# Side-chain changes in a minibinder for Caulobacter VapC

The starting design is an 82-residue minibinder modelled against ribonuclease VapC from Caulobacter. Every structure here is computed, and every verdict on binding comes from prediction rather than measurement.

Target sequence: MSLSFDTCVLIDILRGRRPEFREQLRLLLVDETPLHLCTFAFHELMYGVEISARPNFQRERALEVCGFFKMADWTIDDAWATARLRTELRGRGQPIGAIDALVAGQALARGWTLVTSNVREFARVEGLDIQDWSRP

Starting design: MSEAVRALFEEAEYLLERGNPKKFASKALARALENFEKFVRDVEEGRLGGVSPEDVRILHESHYNTLELAVEVLAAKLRRQQ

A model of the two together, with the target as the first chain:
Amino acid sequence: MSLSFDTCVLIDILRGRRPEFREQLRLLLVDETPLHLCTFAFHELMYGVEISARPNFQRERALEVCGFFKMADWTIDDAWATARLRTELRGRGQPIGAIDALVAGQALARGWTLVTSNVREFARVEGLDIQDWSRP
Amino acid sequence: MSEAVRALFEEAEYLLERGNPKKFASKALARALENFEKFVRDVEEGRLGGVSPEDVRILHESHYNTLELAVEVLAAKLRRQQ
Repeated sequence: MSLSFDTCVLIDILRGRRPEFREQLRLLLVDETPLHLCTFAFHELMYGVEISARPNFQRERALEVCGFFKMADWTIDDAWATARLRTELRGRGQPIGAIDALVAGQALARGWTLVTSNVREFARVEGLDIQDWSRP
Repeated sequence: MSEAVRALFEEAEYLLERGNPKKFASKALARALENFEKFVRDVEEGRLGGVSPEDVRILHESHYNTLELAVEVLAAKLRRQQ
């Protein structure tokens, strides 16, 4: 089982709001579960760092946590899967955020399970395996 | 598990002093050591503007916690080879 992480989970780890997320990450790493981070999720995280009140402080912590992840470059296969899921959601009148669609499309293309604390957004994506961290 | 992890952590610190983290079997540990080395250098060279002395202490502790986790991951990998 390979995992891809949504930006919101990483933000919660960095802010210390969900201390159980750090322990959950530790257990996954000890179990050698492959952890991936879509480059668009990385972009969202680093943009938030750069506009923060203390960007040098936050960047240090963000890069430290990201060191446990395999960066997942976005490819042509990811693009095809994203186009298909966006077409399906458009047909159902259930829009999803643009970056969320890119992250979900990559997870679909790669057969990865998406870890998120924003399950409502991603639950609309057919065929996407989700690991829900919104609850203890 | 914490005692085994602590022993591997001490080995990682010893290897860090030798300055070649790319030779480590664990990518997580190699990354953590590279990040720590860069952090120390950035502090020494004054490249962390807007970071107070208390922030440096917090970041230093955070780096040690990350190294401990990376050693724990390595230890788990080594046990699995048995």

The binder's third helix makes most of the contacts, helped by its second helix and the intervening loop. It lies across target Phe57, Glu60, Glu64 and Phe68, then reaches target Leu29, Val30 and Glu32. Each mutant changes the binder and is compared with the incumbent, the best design so far.

## Leu48Arg

Changing leucine 48 to arginine sharply reduces predicted binding. This loop leucine only grazes target Asn56 and Glu60. Arginine could in principle pair with the glutamate, but the mutant has no reliable docked model, and the contacts do not explain why.

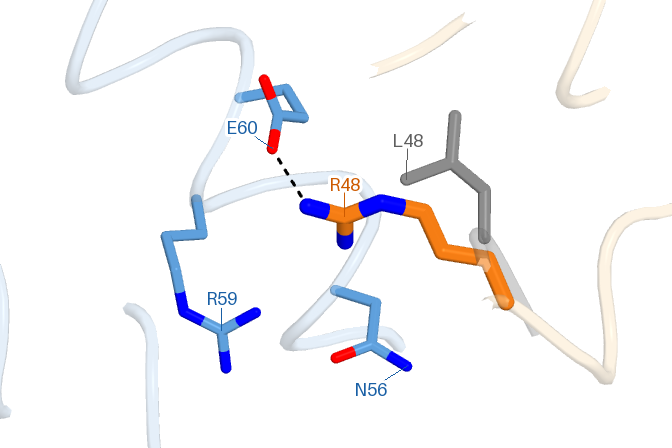
Leu48Arg near target Asn56, Arg59 and Glu60, with the old side chain gray, the new one orange and target residues blue. The close-ups each come from a single predicted structure, whose polar contacts are dashed; the text counts only contacts that most of the models share.

## Lys77Ile

Lysine 77 to isoleucine outperforms in silico and becomes the incumbent. Late in the third helix, lysine rests against target Glu32; isoleucine keeps that contact and adds target Val30, plausibly a better partner for a hydrocarbon side chain. Elsewhere, binder Asn65 gains a backbone hydrogen bond to target Arg22, while binder Glu72 loses its salt bridge to target Arg26.

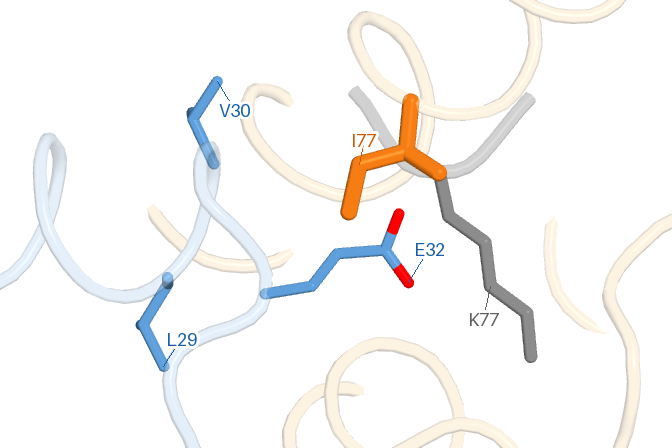
Lys77Ile beside target Leu29, Val30 and Glu32.

## Ser62Thr

With serine 62 changed to threonine, predicted affinity falls steeply. The serine, in the third helix, hydrogen-bonds to target Glu64. Threonine keeps a hydroxyl but adds a methyl, which may fit poorly in these surroundings; no convincing complex emerges to check.

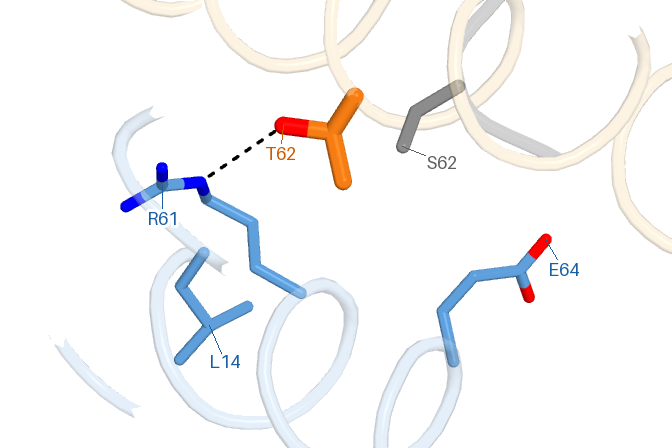
Ser62Thr beside target Leu14, Arg61 and Glu64.

## Glu68Leu

Glutamate 68 to leucine is predicted to be strongly deleterious. This third-helix residue has no consistent target contact, so the contacts cannot explain why the mutant fails to dock reliably.

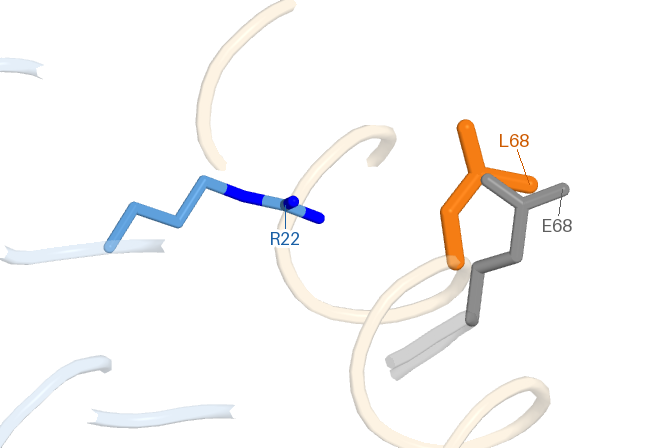
Glu68Leu near target Arg22.

## Ile77Tyr

Isoleucine 77 to tyrosine underperforms badly in silico. Isoleucine sits against target Val30 and Glu32, whereas the tyrosine mutant finds no dependable placement. The site may prefer a compact aliphatic group to a broad ring.

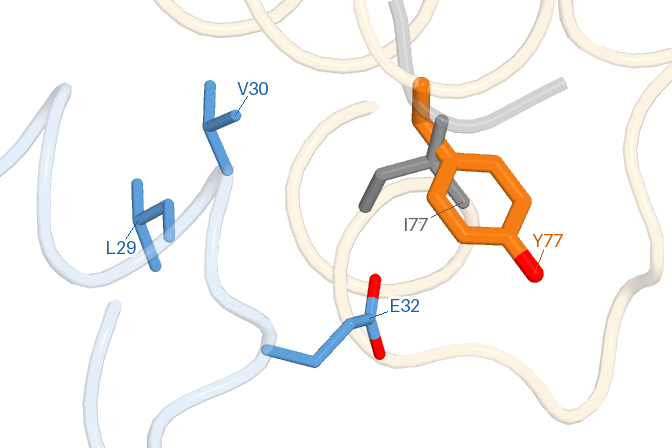
Ile77Tyr beside target Leu29, Val30 and Glu32.

## Val51Ala

Predicted binding drops greatly when valine 51 becomes alanine. This loop valine leans on target Asn56. Trimming it leaves the docking uncertain, perhaps because its bulk supports that edge of the interface.

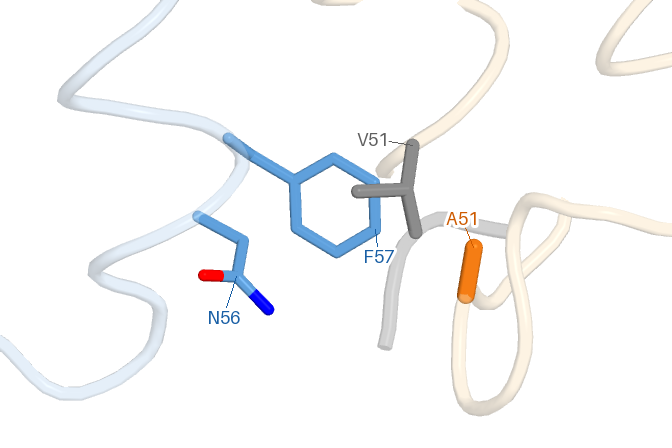
Val51Ala near target Asn56 and Phe57.

## Val73Thr

Valine 73 to threonine brings a large fall in predicted affinity. From the third helix, valine nestles against target Arg26, Leu29 and Val30. Threonine is similarly shaped, so the lack of a credible complex suggests that a hydroxyl is unwelcome on this mostly nonpolar patch.

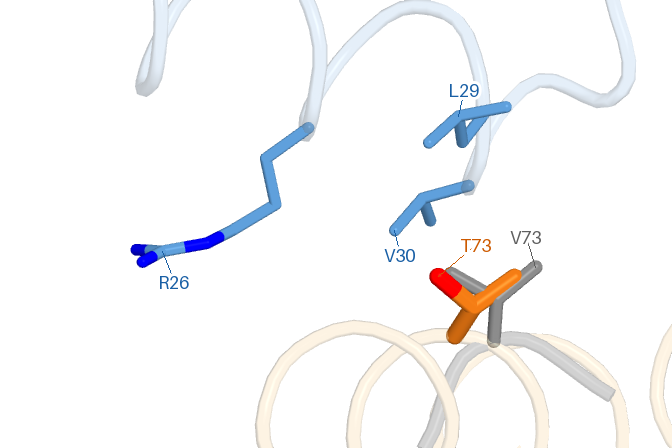
Val73Thr beside target Arg26, Leu29 and Val30.

## Ala28Arg

Alanine 28 to arginine is predicted to be highly deleterious. The second-helix alanine just brushes target Gly67. A long, charged side chain may not fit so near the target's backbone, though the mutant's placement is too uncertain to tell.

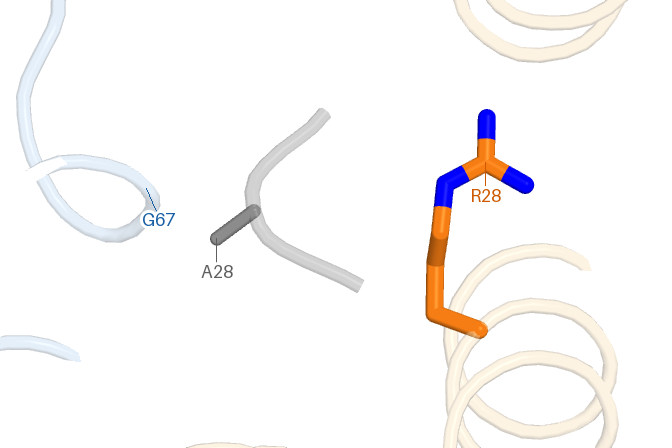
Ala28Arg, overlaid on the earlier design's pose, near target Gly67.

## Asn35Phe

Changing asparagine 35 to phenylalanine severely reduces predicted binding. Also in the second helix, the asparagine lightly touches target Leu63 and Glu64. The mutant docks unreliably, possibly because a bulky ring replaces a polar group beside a carboxylate.

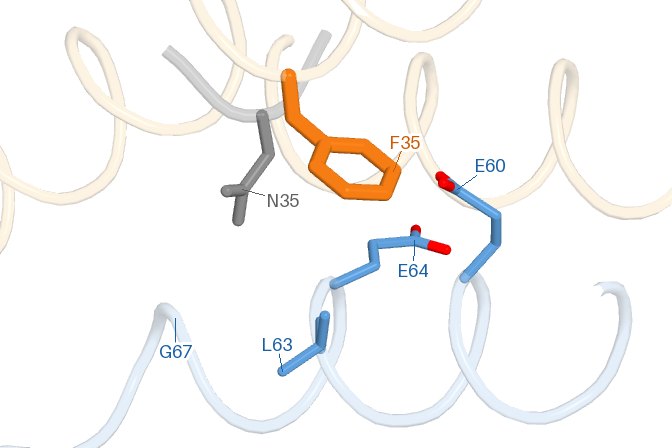
Asn35Phe, overlaid on the earlier design's pose, near target Glu60, Leu63, Glu64 and Gly67.

## Leu59Ile

Leucine 59 to isoleucine falls far behind in silico. This third-helix leucine fits against target Phe57, Glu60 and Arg61. Its isomer branches closer to the backbone and yields no trustworthy complex, suggesting that shape matters here as well as hydrophobicity.

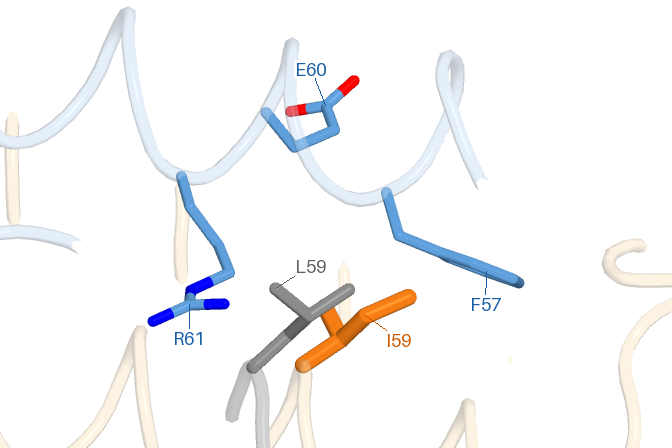
Leu59Ile beside target Phe57, Glu60 and Arg61.

## Gly19Ala

Glycine 19 to alanine greatly improves predicted binding and is carried forward. Neither residue makes steady target contact from this loop, so the effect is presumably indirect, perhaps through a less flexible backbone. Binder His63 gains hydrogen bonds to target Glu64, and binder Ala70 meets target Phe68. Meanwhile, binder Thr66 lets go of target Glu64, and binder Gly49 loses its backbone hydrogen bond to target Asn56.

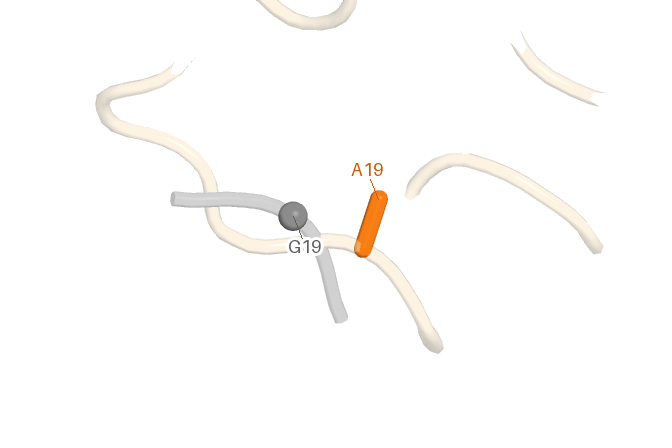
Gly19Ala, with no target residue close enough to draw.

## Ser62Phe, His63Val and Val73Ile

Together, serine 62 to phenylalanine, histidine 63 to valine and valine 73 to isoleucine cut predicted affinity heavily. The first two remove side chains that hydrogen-bond to target Glu64 and, for histidine, target Glu60. The third adds bulk against target Arg26, Leu29 and Val30. No reliable complex results, and no single change can be blamed.

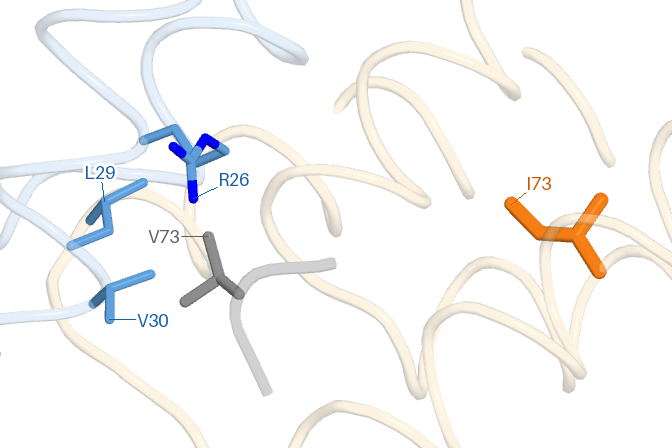
Val73Ile, overlaid on the earlier design's pose, beside target Arg26, Leu29 and Val30.

## Val73Asp

Valine 73 to aspartate underperforms by a wide margin in silico. Although target Arg26 offers a positive charge, the docking becomes uncertain. As with threonine, polarity against target Leu29 and Val30 is the likely cost.

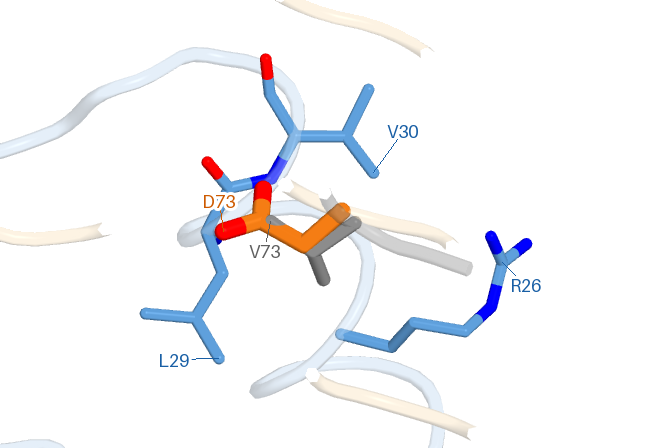
Val73Asp beside target Arg26, Leu29 and Val30.

## Thr66Tyr

Threonine 66 to tyrosine is predicted to be roughly neutral and is not kept. The third-helix threonine touches target Phe68; tyrosine also reaches target Glu64 and Val65, and binder Ala28 settles against target Phe68. There is apparently room for a ring, but the broader contact brings no clear gain.

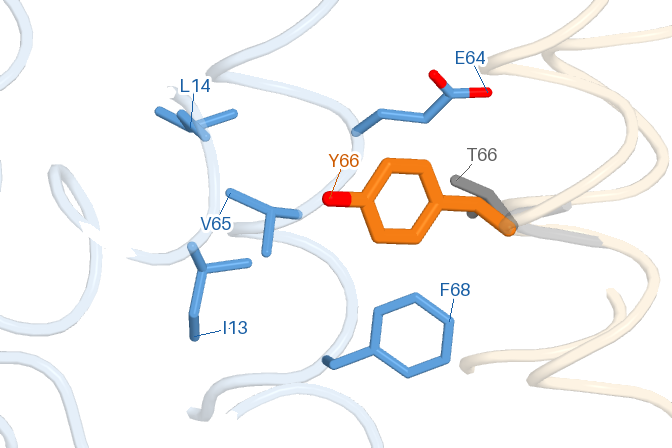
Thr66Tyr among target Ile13, Leu14, Glu64, Val65 and Phe68.

## Ala28Phe, Asp55Leu and His63Tyr

Combining alanine 28 to phenylalanine, aspartate 55 to leucine and histidine 63 to tyrosine is predicted to be very deleterious. The changes add bulk near target Gly67 and Phe68, remove a salt bridge to target Arg54, and replace a hydrogen-bonding partner of target Glu60 and Glu64. Any of these could underlie the unreliable docking.

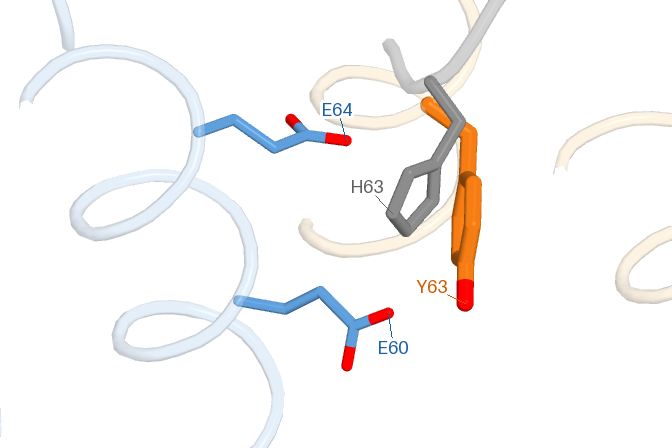
His63Tyr, overlaid on the earlier design's pose, beside target Glu60 and Glu64.

## Phe39Tyr

Predicted binding is essentially unchanged by phenylalanine 39 to tyrosine, so the incumbent stays. Either ring merely skims target Glu60 from the second helix, and the added hydroxyl finds no target partner. Binder His63 loses its backbone hydrogen bond to target Glu64.

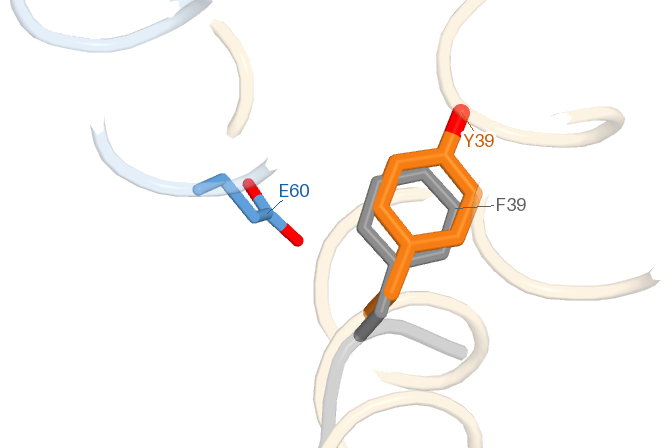
Phe39Tyr near target Glu60.

## Leu48Arg on the current incumbent

Leucine 48 to arginine now raises predicted affinity and is adopted. Leucine has no stable target contact here, whereas arginine forms a salt bridge with target Glu60, which probably outweighs the loss of binder His63's backbone hydrogen bond to target Glu64. Only Ile77 and Ala19 distinguish this binder from the earlier Arg48 mutant, so the change's value evidently depends on its background.

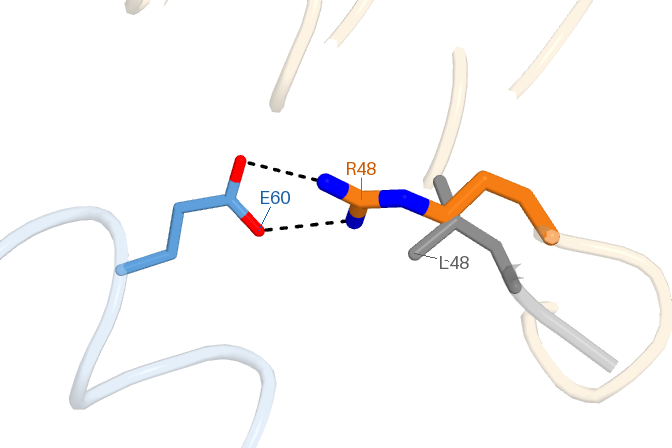
Leu48Arg beside target Glu60.

## Ala28Val, Ser62Thr and Thr66Ser

Alanine 28 to valine, serine 62 to threonine and threonine 66 to serine are jointly predicted to be beneficial, and all are retained. Binder Val28 turns a glancing contact into packing on target Phe68. Binder Thr62 trades serine's hydrogen bond to target Glu64 for packing against that residue and target Arg61. Binder Ser66 still touches target Glu64 and Phe68, and now hydrogen-bonds to the glutamate. Binder Asn35 also gains a hydrogen bond to it, while binder His63 loses one.

These new partners may explain why Thr62 is tolerated this time, but the background differs too, and no single change can take the credit.

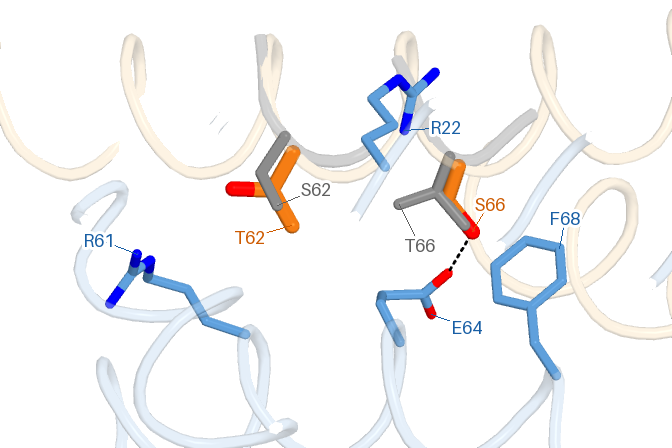
Thr66Ser and Ser62Thr among target Arg22, Arg61, Glu64 and Phe68.

## His63Tyr

Histidine 63 to tyrosine, alone, makes predicted affinity plunge. Histidine hydrogen-bonds to target Glu60 and lies against both it and target Glu64. The mutant has no convincing docked structure, suggesting that the longer ring cannot reproduce this fit.

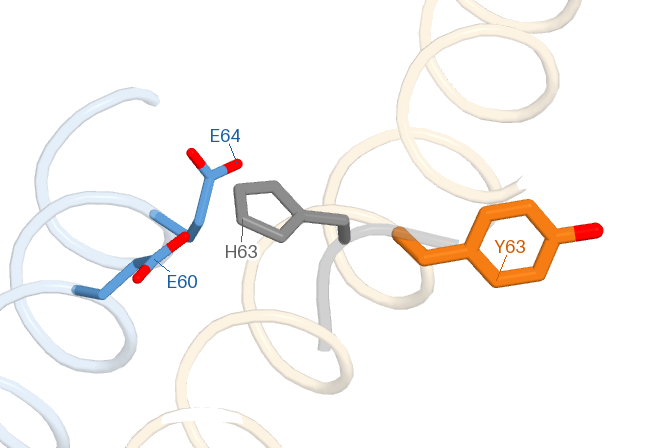
His63Tyr, overlaid on the earlier design's pose, beside target Glu60 and Glu64.

## What the predictions favor

The best design carries Ala19, Val28, Arg48, Thr62, Ser66 and Ile77. It far outperforms the start in silico, with a confidently modelled interface.

Final design: MSEAVRALFEEAEYLLERANPKKFASKVLARALENFEKFVRDVEEGRRGGVSPEDVRILHETHYNSLELAVEVLAAILRRQQ

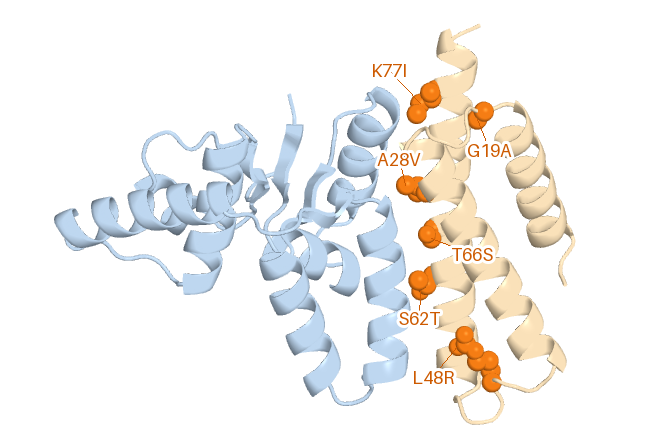
The final complex, with the target pale blue, the binder pale orange and side chains that differ from the start as orange spheres.

The predictions favor modest nonpolar side chains on the target's hydrophobic patches: binder Leu59 against target Phe57, binder Val28, Leu69 and Ala70 around target Phe68, and binder Val73 and Ile77 along target Leu29 and Val30.

The target's acidic residues are met by hydrogen-bond donors and positive charge: binder His63 and Arg48 at target Glu60, and binder Asn35 and Ser66 at target Glu64. At the edges, binder Asp55 pairs with target Arg54, and binder Lys23 and Arg80 with target Glu32. Away from the interface, alanine is preferred to glycine at binder position 19.

In the binder, the predictions argue against polarity at 73, aromatic replacements at 35, 63 and 77, arginine at 28, isoleucine at 59, alanine at 51 and leucine at 68. Arg48 and Thr62 appear in improved designs only in particular backgrounds, so each is best judged alongside the rest of the sequence.